Student: The target is a DUF4402 domain-containing protein from Sphingomonas, or possibly one domain of it: MKMFARLFICVSATLMPAAVMAQTSASGTGSLTVIQPLTITKNADLQFGSVVRPVSAAGAVAVAVTGARTVTGDIQALASGDTPQAARFTISGEGGHALSVTIPASFTLANGAQSLVVTTTNNLTGALSAQTLSGTAGGAGTLDVRVGGTVALATTTPAGLYTGAFTVSTAYN

The starting binder is a nanobody, numbered sequentially along its chain: QVQLVESGGGLVQAGGSLRLSCAASGFTISNVAMYWYRQAPGKEREWVAAIIPPKDIKEYADSVKGRFTISRDNAKNTVYLQMNSLKPEDTAVYYCYVFPPEEYWGQGTQVTVSA

This is the structural model for those sequences.
């Protein structure tokens, strides 16, 4: 009677219980506010119209932010030619948002080598750096900007067409 | 706010001299035309002198040419009227004036020239 004893080596794997880790969590939130870009649209240029230079009493031509023209000295304003008007701009952007507006205090009108200085005025109240668009956040807002000016004339100011450019700039605060 | 304050008026004999000053505040004078006016008793206010940018062209009423000189000091924000060879007809209240979109007048300074 031949019995083969086969030795079975049982490796006892110790089943360790899987460590159950207590779950901990916290929630965060993200946020982003998106606003409309600023745009500037020019609606009208500053126009002084036509005037006769002074003969003996020096003076100036002014165009108010309303578009009304006045003259001083013995300057004569003419009804012919361009209609006097203030420059007009519309700024558009995020409703109710704060912005800065930059308007040059003066700029030059040129006729060849000859020049005249325009001293500017505007319709904005308070500091130009502390303006506000109309409307409320989430909607469109606007700001109406009007620019008038004053030009002094001498009795010797050469006749002709004087032209020049100025820049209105804006930025969100 | 824009303010113009004249000084230097007074009583002087004919042939004498005075210097008027106009101190400006609320704006910078350097690129602005500045004017002197005067008003004699019973007369309308009349233009006397102007200094006109950018070249500072100086212009005068015919009655004062050769006798009066307008000047400015931009660092002091002040305009001057040097009045020489004064005559009794120069007796008036003298006003500094600027014309941005609105007219601004000083309070005036009295000049009296005795015969």

How does it sit?

Tutor: It lies against strands and loops rich in alanine and threonine. In CDR1, Asn31 hydrogen-bonds to target Ser106, and Tyr35 to the backbone of target Gly59. Framework Trp47 rests on target Ser56, Ala57 and Ala58. CDR2 covers the target's Ser115, Val117, Ala152, Ala154 and Thr155, while CDR3 reaches its Ala60, Ala62, Thr70, Thr72 and Thr121. All structures and binding outcomes here come from computation, not experiment.

Student: Substitutions are always on the binder, and the first trial makes P53M, E59T and P101Y. Pro53 touches target Val117, Pro101 touches Thr121, and Glu59 lies against Ala154 and hydrogen-bonds to Thr155. What happens?

Tutor: Predicted affinity falls sharply, and no reliable pose emerges. Threonine may be too short to replace the glutamate's bonds, but three simultaneous changes leave the cause open.

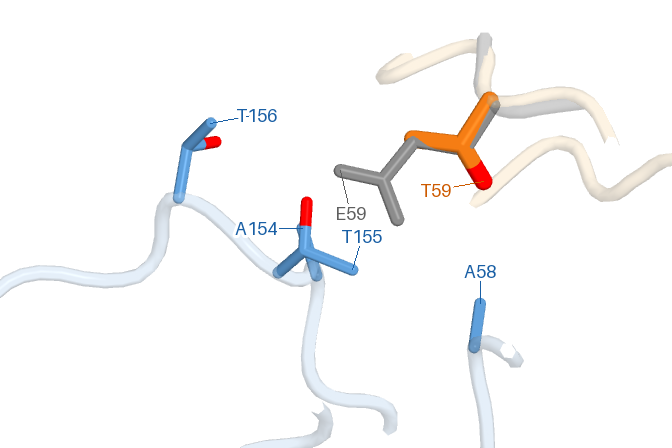
E59T overlaid on the earlier pose near target Ala154 and Thr155, with the old side chain gray, the new one orange and target residues blue. Throughout, dashed lines are the polar contacts of just the one model drawn; a bond that most other predictions lack is treated as absent in the text.

Student: What about Y35R, Y97N and F99Y? Tyr35 sits on target Ala58 and Gly59, Tyr97 grazes Thr72, and Phe99 covers Ala60, Ala62, Thr70 and Thr72.

Tutor: The calculation strongly disfavors them and cannot place the binder with confidence. All three add polarity or charge, which may suit this methyl-rich patch poorly.

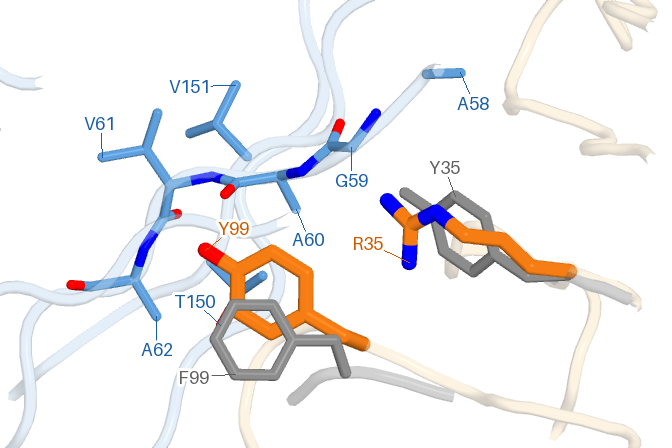
F99Y and Y35R overlaid on the earlier pose near target Gly59, Ala60 and Ala62.

Student: Next are K55E in CDR2 and P100W in CDR3. Lys55 only brushes target Gln114, and Pro100 brushes Thr150.

Tutor: Predicted affinity is essentially unchanged. Trp100 lies against target Thr119, Thr120 and Thr150 and hydrogen-bonds to the backbone of the first two, while Glu55 skims Ser115. There seems to be room for a large ring, though the added contacts bring no net gain.

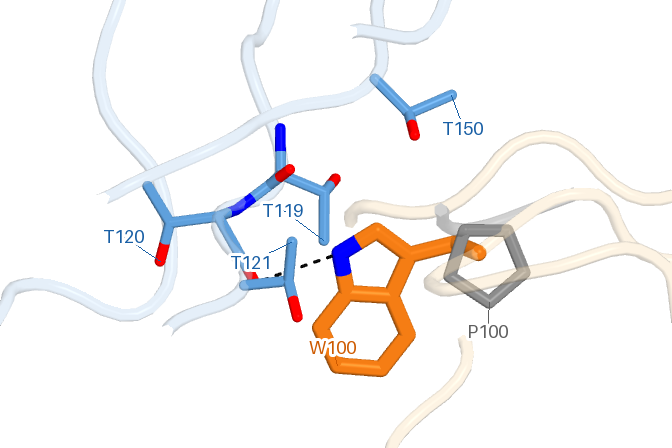
P100W beside target Thr119, Thr120 and Thr150.

Student: And V32L, A33M and P101L? Val32 is just within reach of target Thr119, as Ala33 is of Ala152, and Pro101 rests on Thr121.

Tutor: These are predicted to impair binding severely, leaving no dependable pose. Each side chain grows, so crowding is plausible, though I cannot say where.

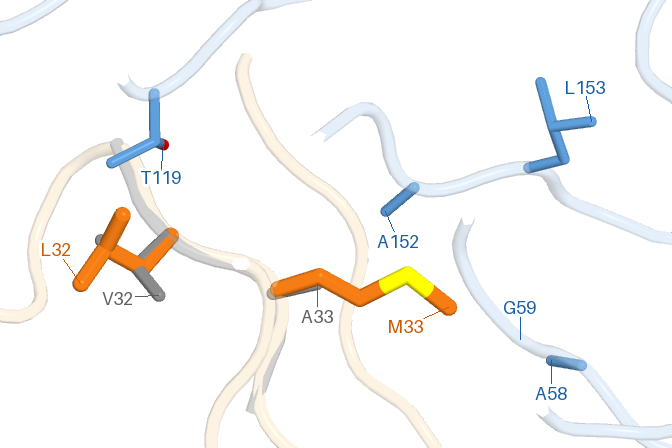
A33M and V32L overlaid on the earlier pose near target Thr119 and Ala152.

Student: Suppose we make P53N and K55R, giving up the proline against target Val117 and the lysine near Gln114.

Tutor: Predicted affinity stays about level. Asn53 only grazes target Val117 and Ala152, Arg55 grazes Gln114 and Ser115, and binder Ile57 loses its packing on Ala154. Position 55 appears peripheral, since variants with either charge are tolerated.

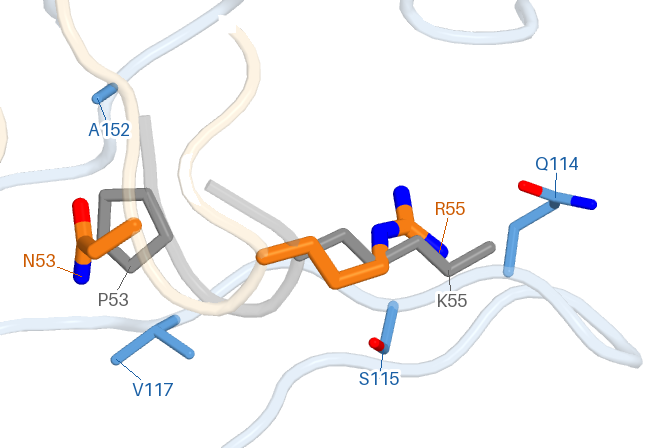
P53N and K55R near target Gln114, Ser115, Val117 and Ala152.

Student: What does P54Y do alone? Pro54 lies against target Ser115 and Val117.

Tutor: Predicted affinity is lower, so the starting design remains the running best. Tyr54 touches the same residues, and the contacts do not explain the drop.

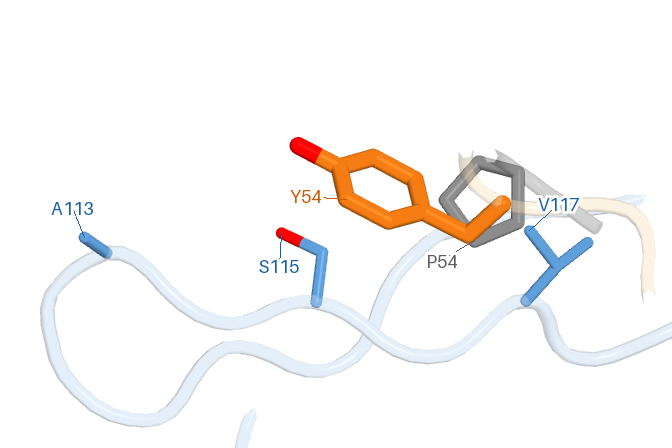
P54Y beside target Ser115 and Val117.

Student: How about P100H, where the proline has only a glancing contact with target Thr150?

Tutor: The calculation shows no real preference. His100 settles against target Thr119. As with tryptophan, a ring fits there without apparent benefit.

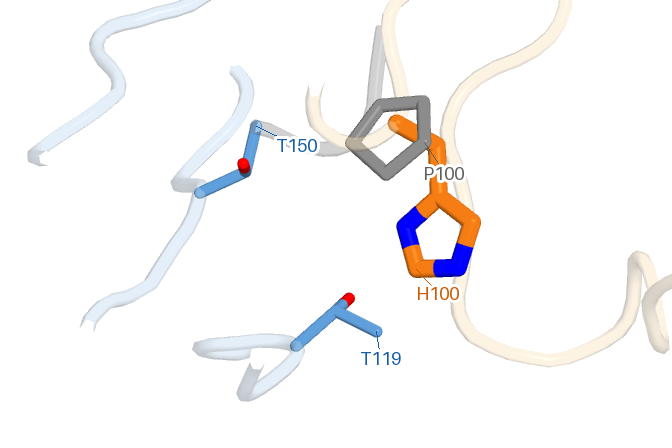
P100H beside target Thr119 and Thr150.

Student: Now take F99I, P100L and P101N together. Phe99 spans target Ala60, Ala62, Thr70 and Thr72, Pro100 skims Thr150, and Pro101 meets Thr121.

Tutor: This is predicted to improve binding, and it becomes the running best. Ile99 keeps target Ala62 and Thr70, Asn101 keeps Thr121, and the backbone of Leu100 hydrogen-bonds to Thr150. Removing two prolines may let CDR3 settle better against the strands, but no single substitution can take the credit.

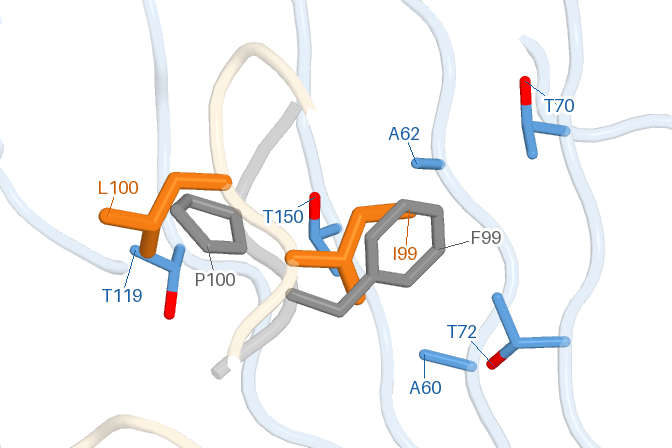
F99I and P100L among target Ala62, Thr70, Thr119 and Thr150.

Student: On that design, what about E59P? Glu59 contacts target Ala154 and hydrogen-bonds to both the side chain and backbone of Thr155.

Tutor: Predicted affinity drops steeply, and the binder's placement becomes uncertain. Proline cannot supply the carboxylate's hydrogen bonds, and it may also distort the binder's backbone.

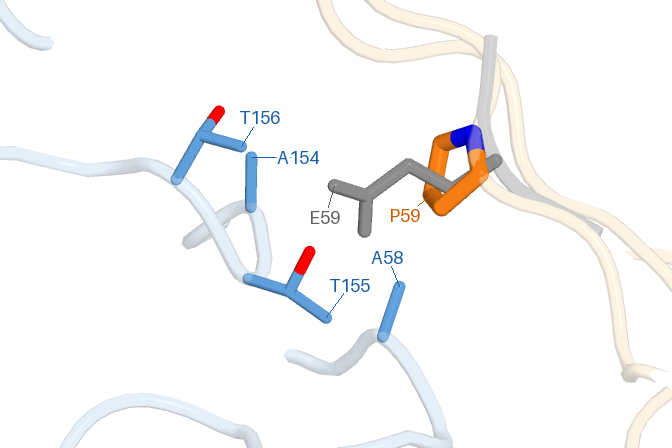
E59P overlaid on the earlier pose near target Ala154 and Thr155.

Student: P54Y comes up again, with K58T. Here Pro54 touches target Val117, and Lys58 has no lasting target contact.

Tutor: Predicted affinity rises, and both substitutions join the running best. Tyr54 covers target Ser115 as well as Val117, while Thr58 makes no stable contact. Elsewhere, Asn31 packs against target Ser106, Asn101 reaches Ala64, and the Ile99 backbone bonds to Thr150, although Ile57 eases off Ala154. Because tyrosine alone was disfavored earlier, the gain may depend on the new CDR3, on Thr58, or on both.

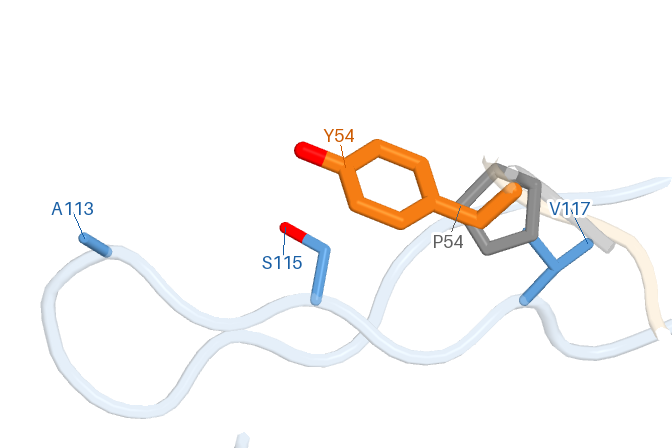
P54Y beside target Ser115 and Val117.

Student: What follows from I99M and L100P? Ile99 sits on target Ala62 and Thr70, and both residues bond to Thr150 through their backbones.

Tutor: Predicted affinity is much lower. Pro100 keeps its backbone bond, but Met99 loses its own and trades target Ala62 and Thr70 for Thr72. The contacts of binder Glu59 with Ala58, Tyr97 with Thr72 and Asn101 with Ala64 also go. That suggests a shifted fit, which either substitution could cause.

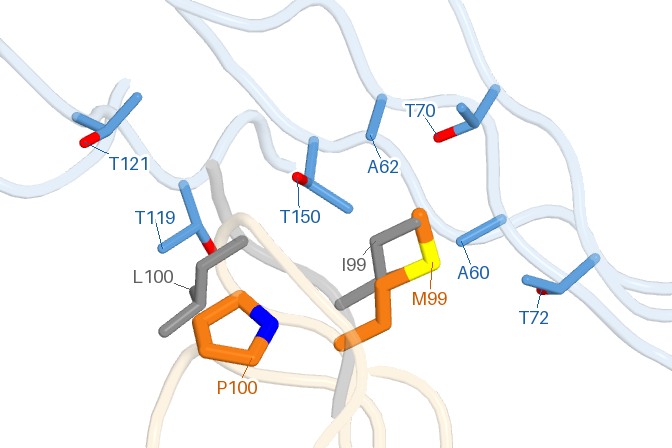
I99M and L100P near target Ala62, Thr70, Thr72 and Thr150.

Student: And A50M in CDR2, where the alanine scarcely reaches target Ala58?

Tutor: It is heavily disfavored by the calculation, with no trustworthy pose. Methionine probably needs more room than this spot offers. A light contact need not mean empty space.

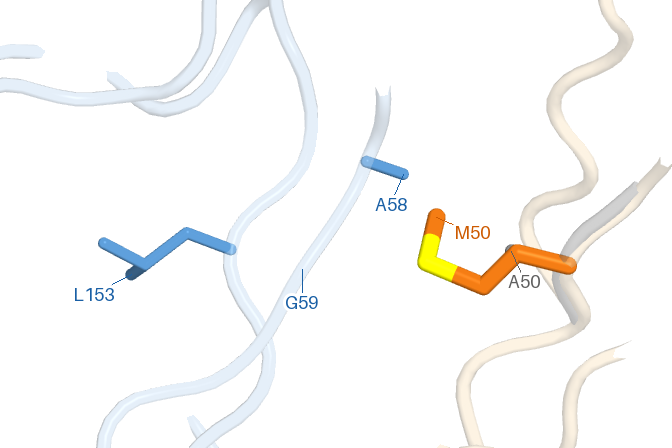
A50M overlaid on the earlier pose near target Ala58, Gly59 and Leu153.

Student: Consider I52F and I57L. Ile52 rests on target Ala152 and Ala154, and Ile57 brushes Ala154.

Tutor: Predicted affinity hardly moves. Phe52 adds target Ala58 and Leu153, Leu57 still only brushes Ala154, and binder Tyr54 loses Ser115. This nonpolar patch seems to accept either an aliphatic or an aromatic side chain at 52.

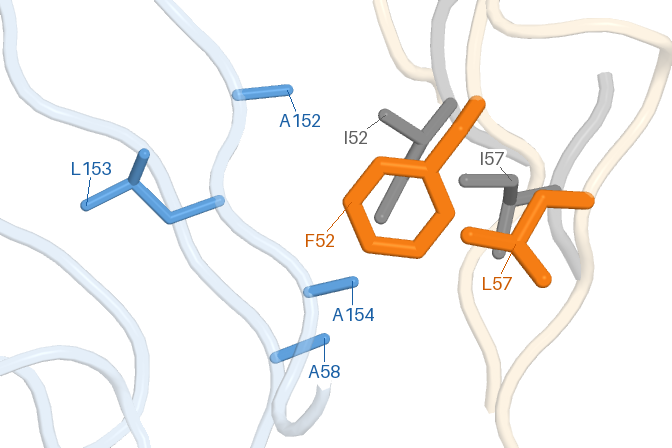
I52F and I57L beside target Ala58, Ala152, Leu153 and Ala154.

Student: What of I99R, L100D and E103F? Ile99 contacts target Ala62 and Thr70, the backbones at 99 and 100 bond to Thr150, and Glu103 grazes Thr72.

Tutor: The combination is predicted to impair binding greatly, and the pose is unresolved. Placing two charges against uncharged strands is a likely cost, though Phe103 may contribute.

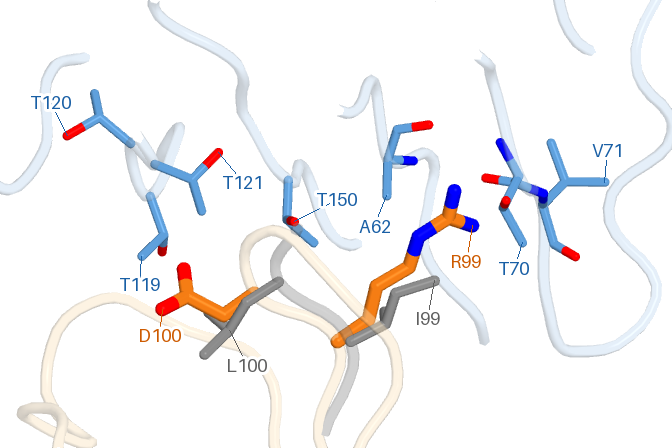
I99R and L100D overlaid on the earlier pose near target Ala62, Thr70 and Thr150.

Student: How does E59L fare? Glu59 now lies against target Ala58, Ala154 and Thr155, still hydrogen-bonding to the last.

Tutor: Predicted affinity plunges, and no convincing pose remains. Leucine offers nonpolar bulk without proline's backbone restriction, so the shared failure points to the lost hydrogen bonds. The earlier threonine variant is consistent with needing glutamate's reach too.

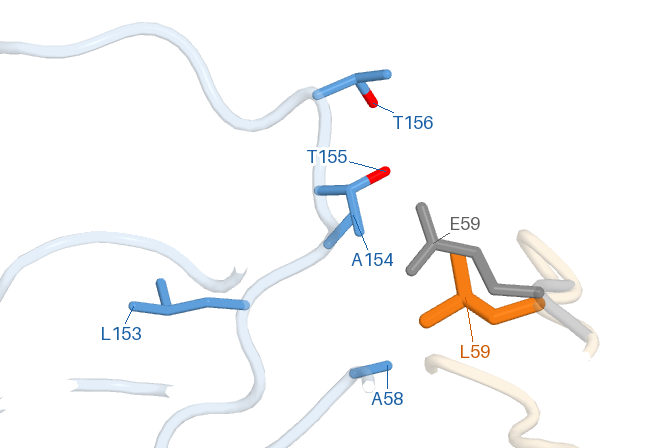
E59L overlaid on the earlier pose near target Ala58, Ala154 and Thr155.

Student: Then P53T, Y54N and N101Y? Pro53 touches target Val117, and Tyr54 touches Ser115 and Val117. Asn101 meets Ala64, Val65 and Thr121 and bonds to the Val65 backbone.

Tutor: The calculation strongly disfavors the set and finds no secure placement. Tyr101 may be too bulky, and Asn54 would cover less of Val117. Every variant with tyrosine or leucine at 101 has fared badly, but each carried other substitutions.

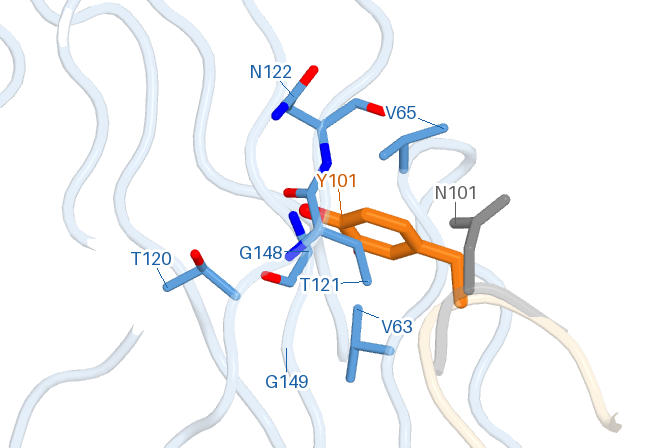
N101Y overlaid on the earlier pose near target Val65 and Thr121.

Student: What about N31V? Asn31 touches and hydrogen-bonds to target Ser106, and its backbone bonds to Thr119.

Tutor: Predicted affinity is much the same. Val31 gives up the hydrogen bond to Ser106 but keeps that contact and the backbone bond, so the side-chain amide looks dispensable.

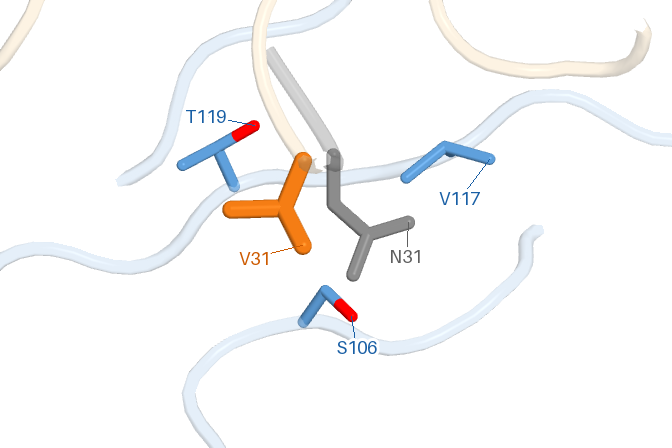
N31V beside target Ser106 and Thr119.

Student: And P53N by itself, with Pro53 still against target Val117?

Tutor: Predicted affinity is higher, so this becomes the running best. Asn53 hydrogen-bonds to target Thr119, while binder Asn31 no longer packs against Ser106. An amide suits a threonine hydroxyl, which may explain the gain. That bond was absent in the earlier, neutral trial with K55R, so the surrounding sequence seems to matter.

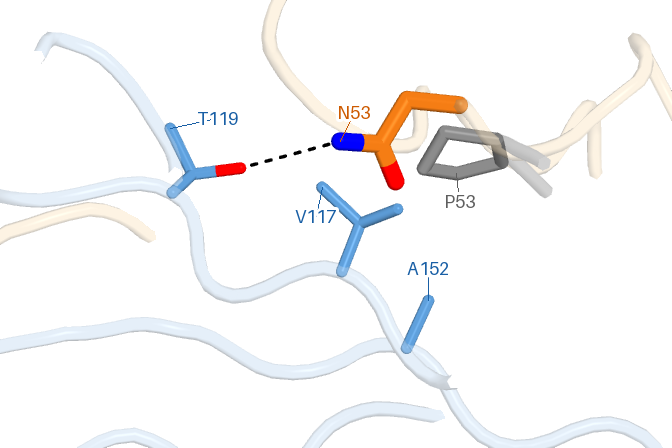
P53N beside target Val117, Thr119 and Ala152.

Student: Which design is best overall?

Tutor: That one, carrying P53N, P54Y, K58T, F99I, P100L and P101N. Its modelled interface is confident, and its predicted affinity is far higher than at the start.

Its sequence is: QVQLVESGGGLVQAGGSLRLSCAASGFTISNVAMYWYRQAPGKEREWVAAIINYKDITEYADSVKGRFTISRDNAKNTVYLQMNSLKPEDTAVYYCYVILNEEYWGQGTQVTVSA

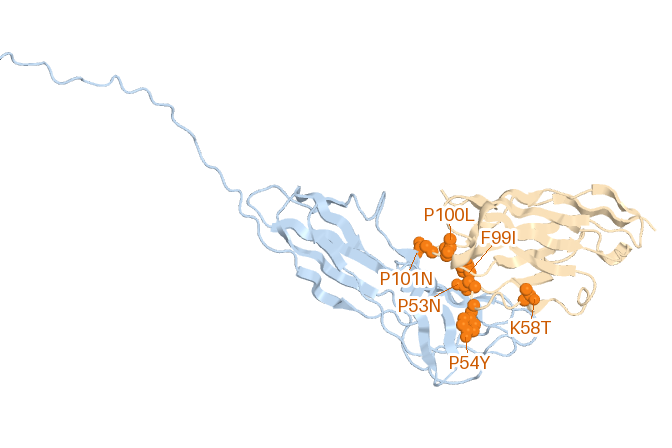
The whole final complex, with the target pale blue, the binder pale orange and side chains that differ from the start as orange spheres.

Student: So what does this target want from a binder?

Tutor: The predictions favor close packing on its small, uncharged residues, secured by well-placed hydrogen bonds. The clearest preference is for binder Glu59, bonded to target Thr155. Tyr35 and Trp47 cover the target's Ser56 to Gly59 stretch, though neither was tested alone. In CDR2, the favored arrangement has a hydrophobic residue at 52 over target Ala152 and Ala154, Asn53 bonding to Thr119, and Tyr54 over Ser115 and Val117, the latter two depending on context. In CDR3, Ile99, Leu100 and Asn101 are favored as a group, providing nonpolar packing on target Ala62 and Thr70, backbone bonds to Thr150, and a small polar side chain by Val65.

The predictions argue against replacing Glu59 or putting a long side chain at 50. Less certainly, because the substitutions came in groups, they discourage bulk at 32, 33 and 101, charge at 35, 99 and 100, and methionine at 99 with proline at 100. Positions 31, 55 and 57 appear tolerant, and extra contacts alone do not guarantee higher predicted affinity.